The starting design was an 84-residue minibinder that laid its C-terminal strand between two strands of the target, while its other two strands covered nearby, largely hydrophobic surface. The target was a Streptomyces protein of the haloacid dehalogenase superfamily (subfamily IA, variant 3, with a third motif having DD or ED), possibly a single domain of it.

Target sequence: MPFALVSASPRSVVDAVVAGSLAGVDFAFTLSADDTVRTKPHPDPYRTAAERFAADPAACVAVEDSPDGTASADAAGCAVLVVPSLLPVAPGRGRTFARSLEEVDLGVLSDCLRRP

Starting binder sequence: MSLVEEARRLVEAGATFAEMSRVLARVRDPEERREVRRIFREYLRSKGFRDVLFLPYIRPDGSRAVNILFFFDGPFDNIIIVLQ

Predicted starting complex, target first:
């Protein structure tokens, strides 16, 4: 199952962390703030990710913990699984909430895709 | 019980994502799976991974695999998954 990193950090920071703390994670690709013209909450990052997958955004689930990231994925047309961290995230269409990734399985992710 | 012991050995030595994924894909017994997941989740938390999802799936060639998805306490916070 393909997955990617969509980050608001510069490319140099993303590359350093992927080579370090995230070494061995099998990302299909990574996107940094330098890879799109506009950053979160604009749809560019998640729209670019869906395009890189050659996938309809409606077939993608974004896993997000922030209001800006959630807005970005939502605006791109992705389903969003929201696991709030420090800031509250408003409910809305296409947004599924969990308290922790421990509550999530493939069925939960598939159910995220059920909203128009 | 040998997969539980393997998981403990790996975290003591500094487990890699590839090693953890391999053990997770091999475990079949629900109680062993729960314990292996607990061991790896605690290890990853100690490494700055705030939250962790172990997501089983089947590769196109029919083999079993497990994605390890997470929220890291660094500048990275988001993963997109393609569900085709």
């Amino acid at each position: 199952m393909p997955f990617a990193l969509v980050s608001a950090s510069p490319r140099s920071v993303v590359d350093a962390v992927v080579a370090g703390s995230l070494a061995g994670v099998d990302f299909a690709f990574t996107l940094s703030a330098d890879d799109t013209v506009r950053t979160k909450p604009h749809p560019d990052p998640y729209r670019t990710a869906a395009e890189r997958f050659a996938a309809d955004p409606a077939a993608c689930v974004a896993v997000e913990d922030s209001p800006d990231g959630t807005a970005s994925a939502d605006a791109a047309g992705c389903a969003v699984l929201v696991v709030p961290s420090l800031l509250p995230v408003a409910p809305g269409r296409g947004r599924t909430f969990a308290r922790s990734l421990e509550e999530v399985d493939l069925g939960v992710l598939s159910d995220c895709l059920r909203r128009p | 019980m040998s997969l539980v012991e393997e998981a403990r050995r790996l975290v003591e030595a500094g487990a890699t994502f590839a090693e953890m994924s391999r053990v997770l894909a091999r475990v079949r017994d629900p109680e062993e799976r729960r314990e292996v997941r607990r061991i790896f989740r605690e290890y990853l938390r100690s490494k700055g991974f705030r939250d962790v999802l172990f997501l089983p799936y089947i590769r196109p060639d029919g083999s079993r695999a497990v994605n390890i998805l997470f929220f890291f306490d660094g500048p990275f916070d988001n993963i997109i998954i393609v569900l085709q």

Nothing was assayed, and every structure and effect on binding was a model's prediction. Each variant was made from the incumbent, the best design up to that point.

With Phe76→Leu + Gln84→Leu, predicted binding improved relative to the starting design. Binder loop residue 76 kept its contacts with target Val14 and Val17 but left Leu5 and Ser7. At the binder's C-terminus, glutamine had found no lasting partner, whereas leucine lay against target Val61, Leu109 and Leu113 and formed a backbone hydrogen bond with Ala59. That bond had belonged to binder Leu83, suggesting that the strand had shifted by a residue. Neither swap could be credited alone, and both were carried forward.

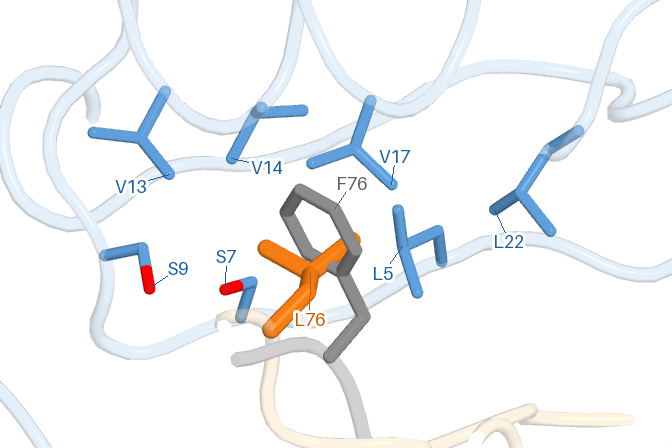
Phe76→Leu, with the old side chain in gray, the new one in orange, and target residues including Leu5, Val14 and Val17 in blue. Dashes in these pictures mark polar contacts in a single prediction; some don't hold up in repeat predictions, and the text doesn't count them.

As for Val82→Leu, modelled binding improved. This residue in the binder's third strand kept its backbone bond to target Val61, while its side chain traded target Met1 for Phe3 and Leu109. The longer leucine probably reached farther into that hydrophobic patch, and it was kept.

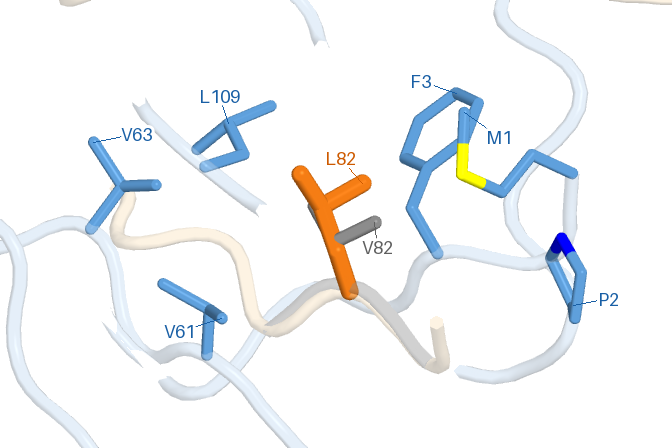
Val82→Leu beside target Met1, Phe3, Val61 and Leu109.

Under Leu76→Trp, predicted binding was severely impaired. Leucine had touched target Leu5, Val14 and Val17 in the incumbent, but tryptophan reached only Val17. The indole was probably too bulky to settle against this helix, so leucine stayed.

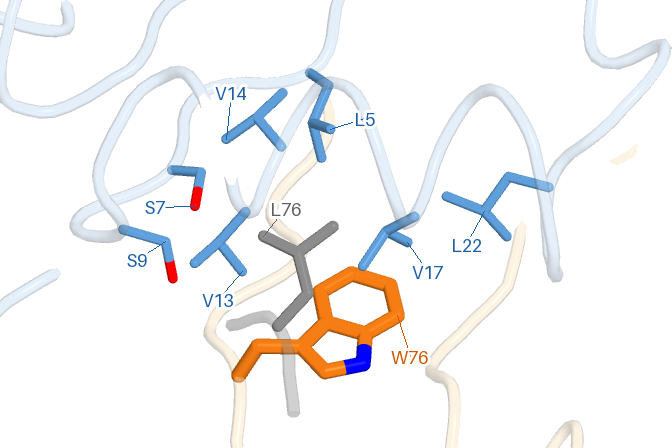
Leu76→Trp near target Leu5, Val14 and Val17.

Next to the incumbent, the Phe72→Val variant was predicted to bind far worse. From the binder's second strand, the ring had covered target Val17, Ser21 and Leu22. Valine, apparently too short to span the gap, made no persistent contact and was dropped.

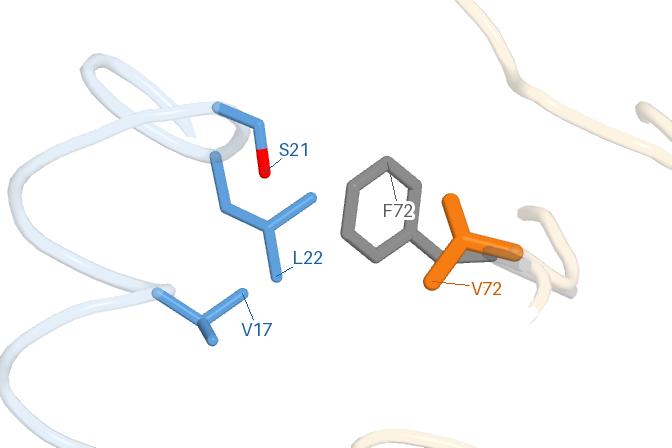
Phe72→Val opposite target Val17, Ser21 and Leu22.

With Leu53→Val, computed binding deteriorated sharply. Leucine in the binder's first strand had rested on target Leu101 and Val104. A shorter side chain may have fallen short of them, but the variant could not be placed reliably on the target, so its contacts were unknown. Leu53 was retained.

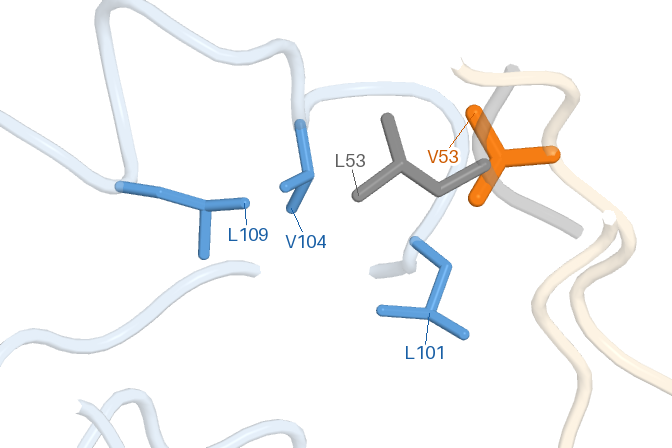
Leu53→Val with target Leu101, Val104 and Leu109.

In the case of Pro56→Val + Phe70→Tyr, predicted binding suffered badly. Binder residue 56, in the first strand, only grazed target Leu106 in either form. In the second strand, residue 70 kept target Leu22 but exchanged Val25 for Phe27, while binder Phe72 lost Leu22. A hydroxyl may have been costly in this greasy patch, though its effect could not be separated from removing the proline. Both swaps were discarded.

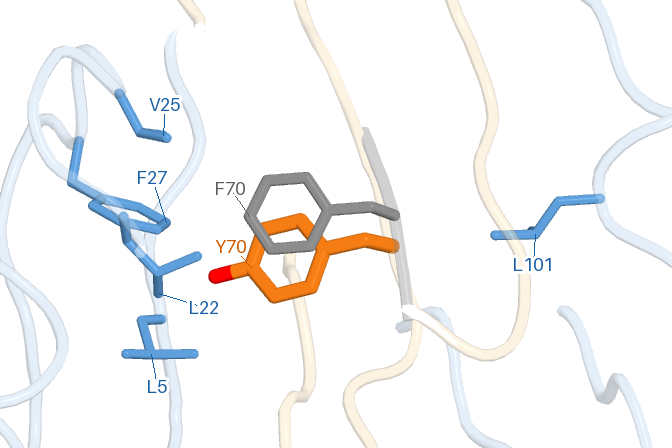
Phe70→Tyr among target Leu22, Val25 and Phe27.

Modelled binding under Ile79→Asn was improved. Isoleucine in this binder loop had leaned on target Glu64 and paired its backbone with Val6. Asparagine did the same and added hydrogen bonds to target Lys40, Asp65 and the backbone of Val63. A neutral amide, able to both donate and accept, seemed to suit this charged pocket better than a hydrocarbon. The variant became the incumbent.

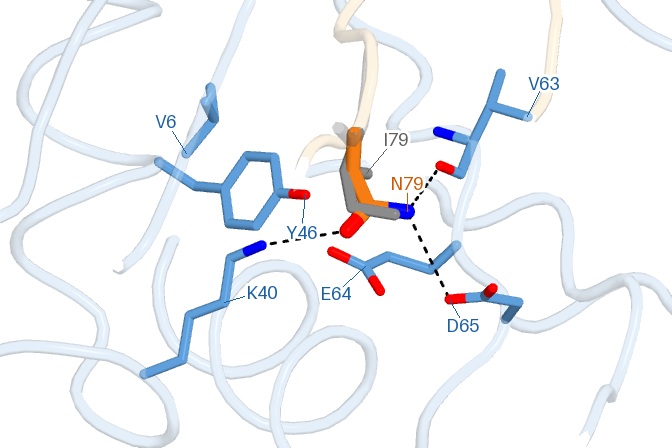
Ile79→Asn with target Lys40, Val63, Glu64 and Asp65.

Compared with that incumbent, the Asn78→Ser + Ile81→Leu variant was expected to bind better. Binder loop residue 78 gave up most of its contact with target Leu5. In the third strand, residue 81 kept its backbone bond to target Ala4 and its contacts with Tyr46, Ala49, Phe53 and Cys60, while its side chain left Ala4 and reached Ala50, Val61, Ala62 and Cys78. A better-filled pocket was a plausible cause, although neither swap was tried alone. Both were kept.

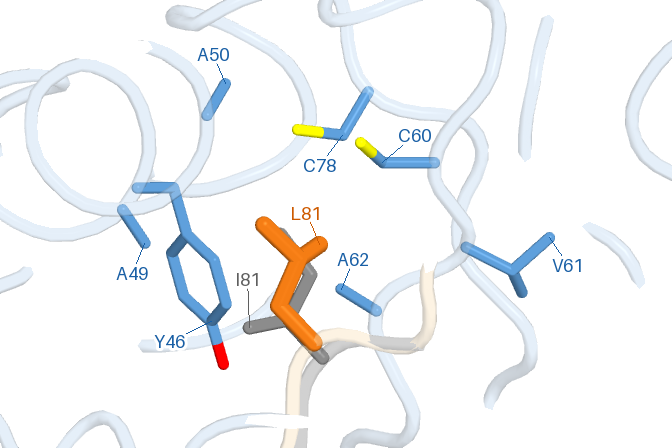
Ile81→Leu among target Tyr46, Ala49, Ala50, Cys60, Ala62 and Cys78.

With Phe71→Tyr + Pro75→Thr, predicted binding fell steeply. Binder residue 71, in the second strand, still lay on target Val63, Asp65, Val83 and Leu101, but replaced packing against Glu64 with a hydrogen bond to its backbone. In the binder loop, proline had sat on target Val17, whereas threonine merely brushed Ser9, Val13 and Val17. Either a buried hydroxyl or a looser loop could have been responsible, and neither swap was kept.

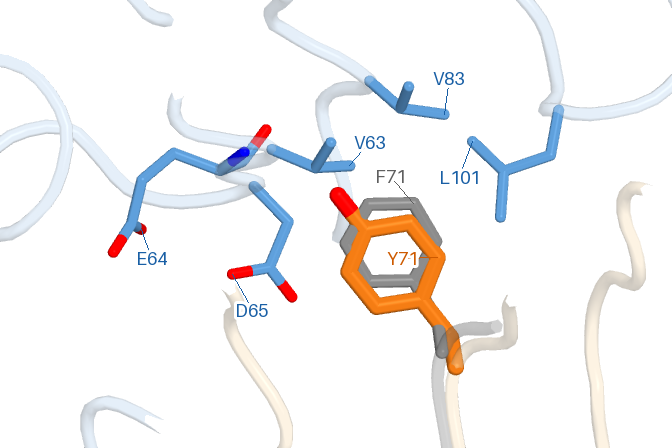
Phe71→Tyr beside target Val63, Glu64, Val83 and Leu101.

As for Leu55→Lys, computed binding suffered greatly. Leucine in the binder's first strand had nestled among target Met1, Asp105, Leu106 and Leu109. The lysine variant gave no trustworthy arrangement of the complex. Burying a charge there was presumably unfavorable despite the nearby aspartate, and leucine stayed.

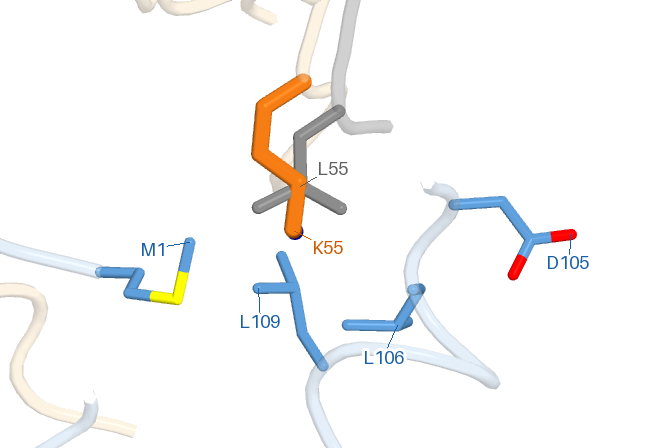
Leu55→Lys near target Met1, Asp105, Leu106 and Leu109.

Under Asn79→Glu, predicted binding was impaired. Glutamate kept the backbone bond to target Val6 and formed a salt bridge with Lys40, but lost asparagine's hydrogen bonds to Val63, Glu64 and Asp65. Repulsion from those acidic target residues probably outweighed the salt bridge. Binder Asp77 also lost bonds to target Ser7 and Ala8, and the swap was dropped.

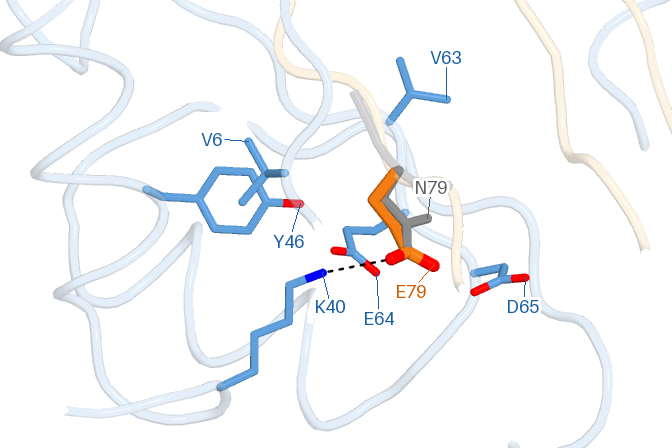
Asn79→Glu with target Val6, Lys40, Glu64 and Asp65.

Against the incumbent, the Phe71→Trp variant was modelled as binding far worse. Tryptophan touched the same target residues as phenylalanine (Val63, Glu64, Asp65, Val83 and Leu101), so its own contacts did not explain the result. The larger ring may have displaced the binder, whose Asp51 lost a hydrogen bond to target Ser100 and whose Asp77 rearranged its contacts. Phe71 remained.

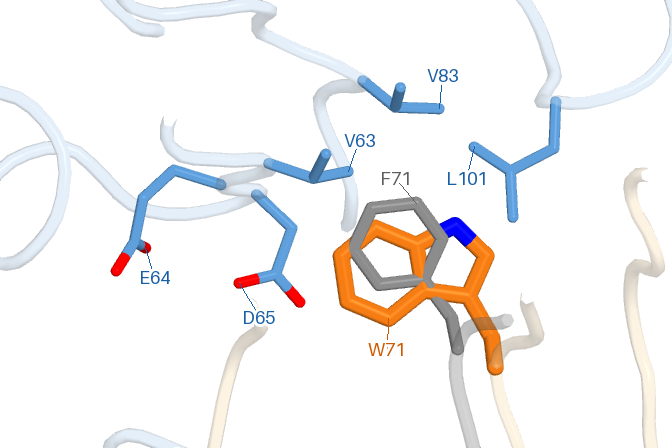
Phe71→Trp beside target Val63, Asp65, Val83 and Leu101.

With Arg41→Lys + Val52→Asn, predicted binding deteriorated greatly. Lysine in the binder's third helix preserved arginine's salt bridge to target Glu102. First-strand residue 52 skimmed target Leu101 and Glu102 before the swap and only Leu101 afterward. These small changes left the outcome unexplained, although asparagine generally supports a strand less well than valine. The pair was discarded.

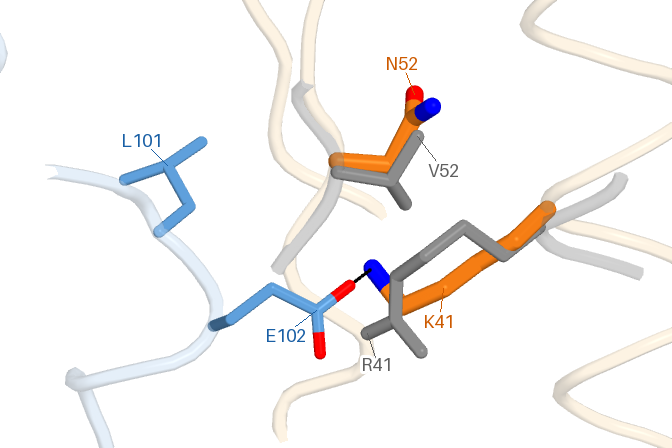
Arg41→Lys + Val52→Asn near target Leu101 and Glu102.

In the case of Leu83→Val, modelled binding was essentially unaffected. This residue in the binder's third strand kept its backbone bond to target Pro2 and its packing against Pro2, Phe53 and Ala55. It lost target Ala59, and binder Leu81 lost Phe53, apparently at little cost. The incumbent kept its leucine.

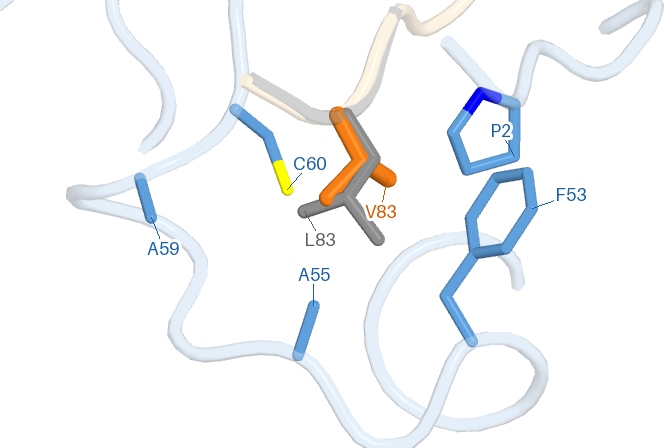
Leu83→Val with target Pro2, Phe53, Ala55 and Ala59.

Predicted binding under Arg50→Gln + Asp77→Tyr was heavily impaired. In the binder's first strand, glutamine offered nothing in place of arginine's salt bridge to target Asp65. In the loop, tyrosine bonded through its backbone to target Ser7, Ala8 and Ser9 but gave up aspartate's salt bridge to Lys40. Lost charge pairing was the likely cause, with each swap's share unknown. Neither was kept.

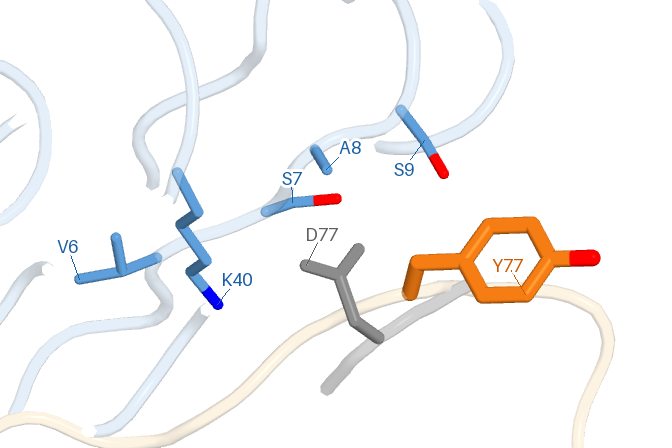
Asp77→Tyr near target Ser7, Ala8, Ser9 and Lys40.

Next to the incumbent, the Leu76→Tyr + Leu84→Trp variant was predicted to bind far worse. Binder residue 76 abandoned target Val13, Val14 and Val17 for a backbone hydrogen bond to Ser9. Binder residue 84 kept target Ala59, Leu109 and Leu113, but exchanged Val61 for Met1, Leu106 and Ser110. The lost packing at 76 echoed the earlier tryptophan there, though either swap could have contributed. Both were dropped.

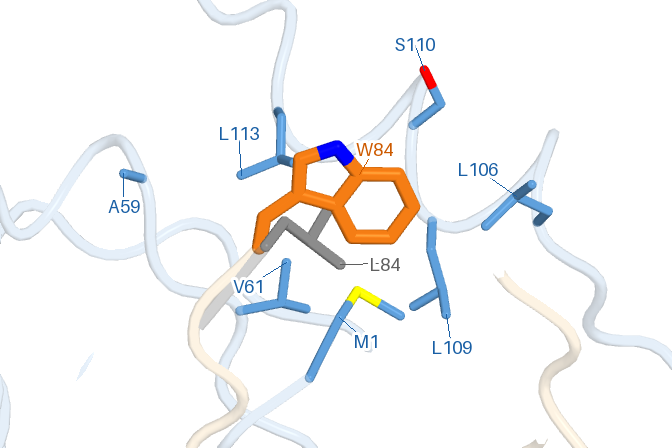
Leu84→Trp among target Met1, Val61, Leu106, Leu109 and Leu113.

The best design carried Phe76→Leu + Asn78→Ser + Ile79→Asn + Ile81→Leu + Val82→Leu + Gln84→Leu and was predicted to bind far better than the start.

Final binder sequence: MSLVEEARRLVEAGATFAEMSRVLARVRDPEERREVRRIFREYLRSKGFRDVLFLPYIRPDGSRAVNILFFFDGPLDSNILLLL

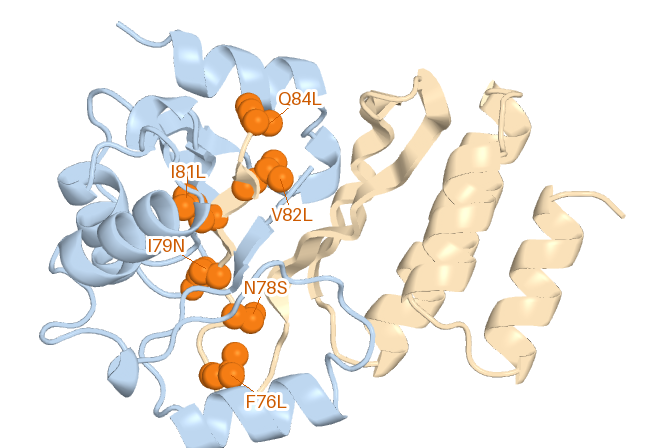
The whole final complex, with the target in pale blue, the binder in pale orange, and side chains that differ from the start as orange spheres.

Overall, the predictions favored a binder whose residues 79 to 84 paired their backbone with the target's, with leucines at 81, 82 and 84 filling hydrophobic pockets and either leucine or valine at 83. Around that segment, they favored leucine at binder positions 53, 55 and 76 and phenylalanine at 71 and 72. Near target Lys40, Glu64 and Asp65, they preferred a neutral hydrogen-bonding asparagine at binder position 79. Paired swaps gave less direct support for keeping binder Arg50, Phe70, Pro75 and Asp77, and the case for leucine at 81 and 84 likewise rested on pairs. The predictions disfavored shortening binder residues 53 or 72 to valine, placing a bulky aromatic at 76 or tryptophan at 71, and introducing a positive charge at 55 or a negative one at 79.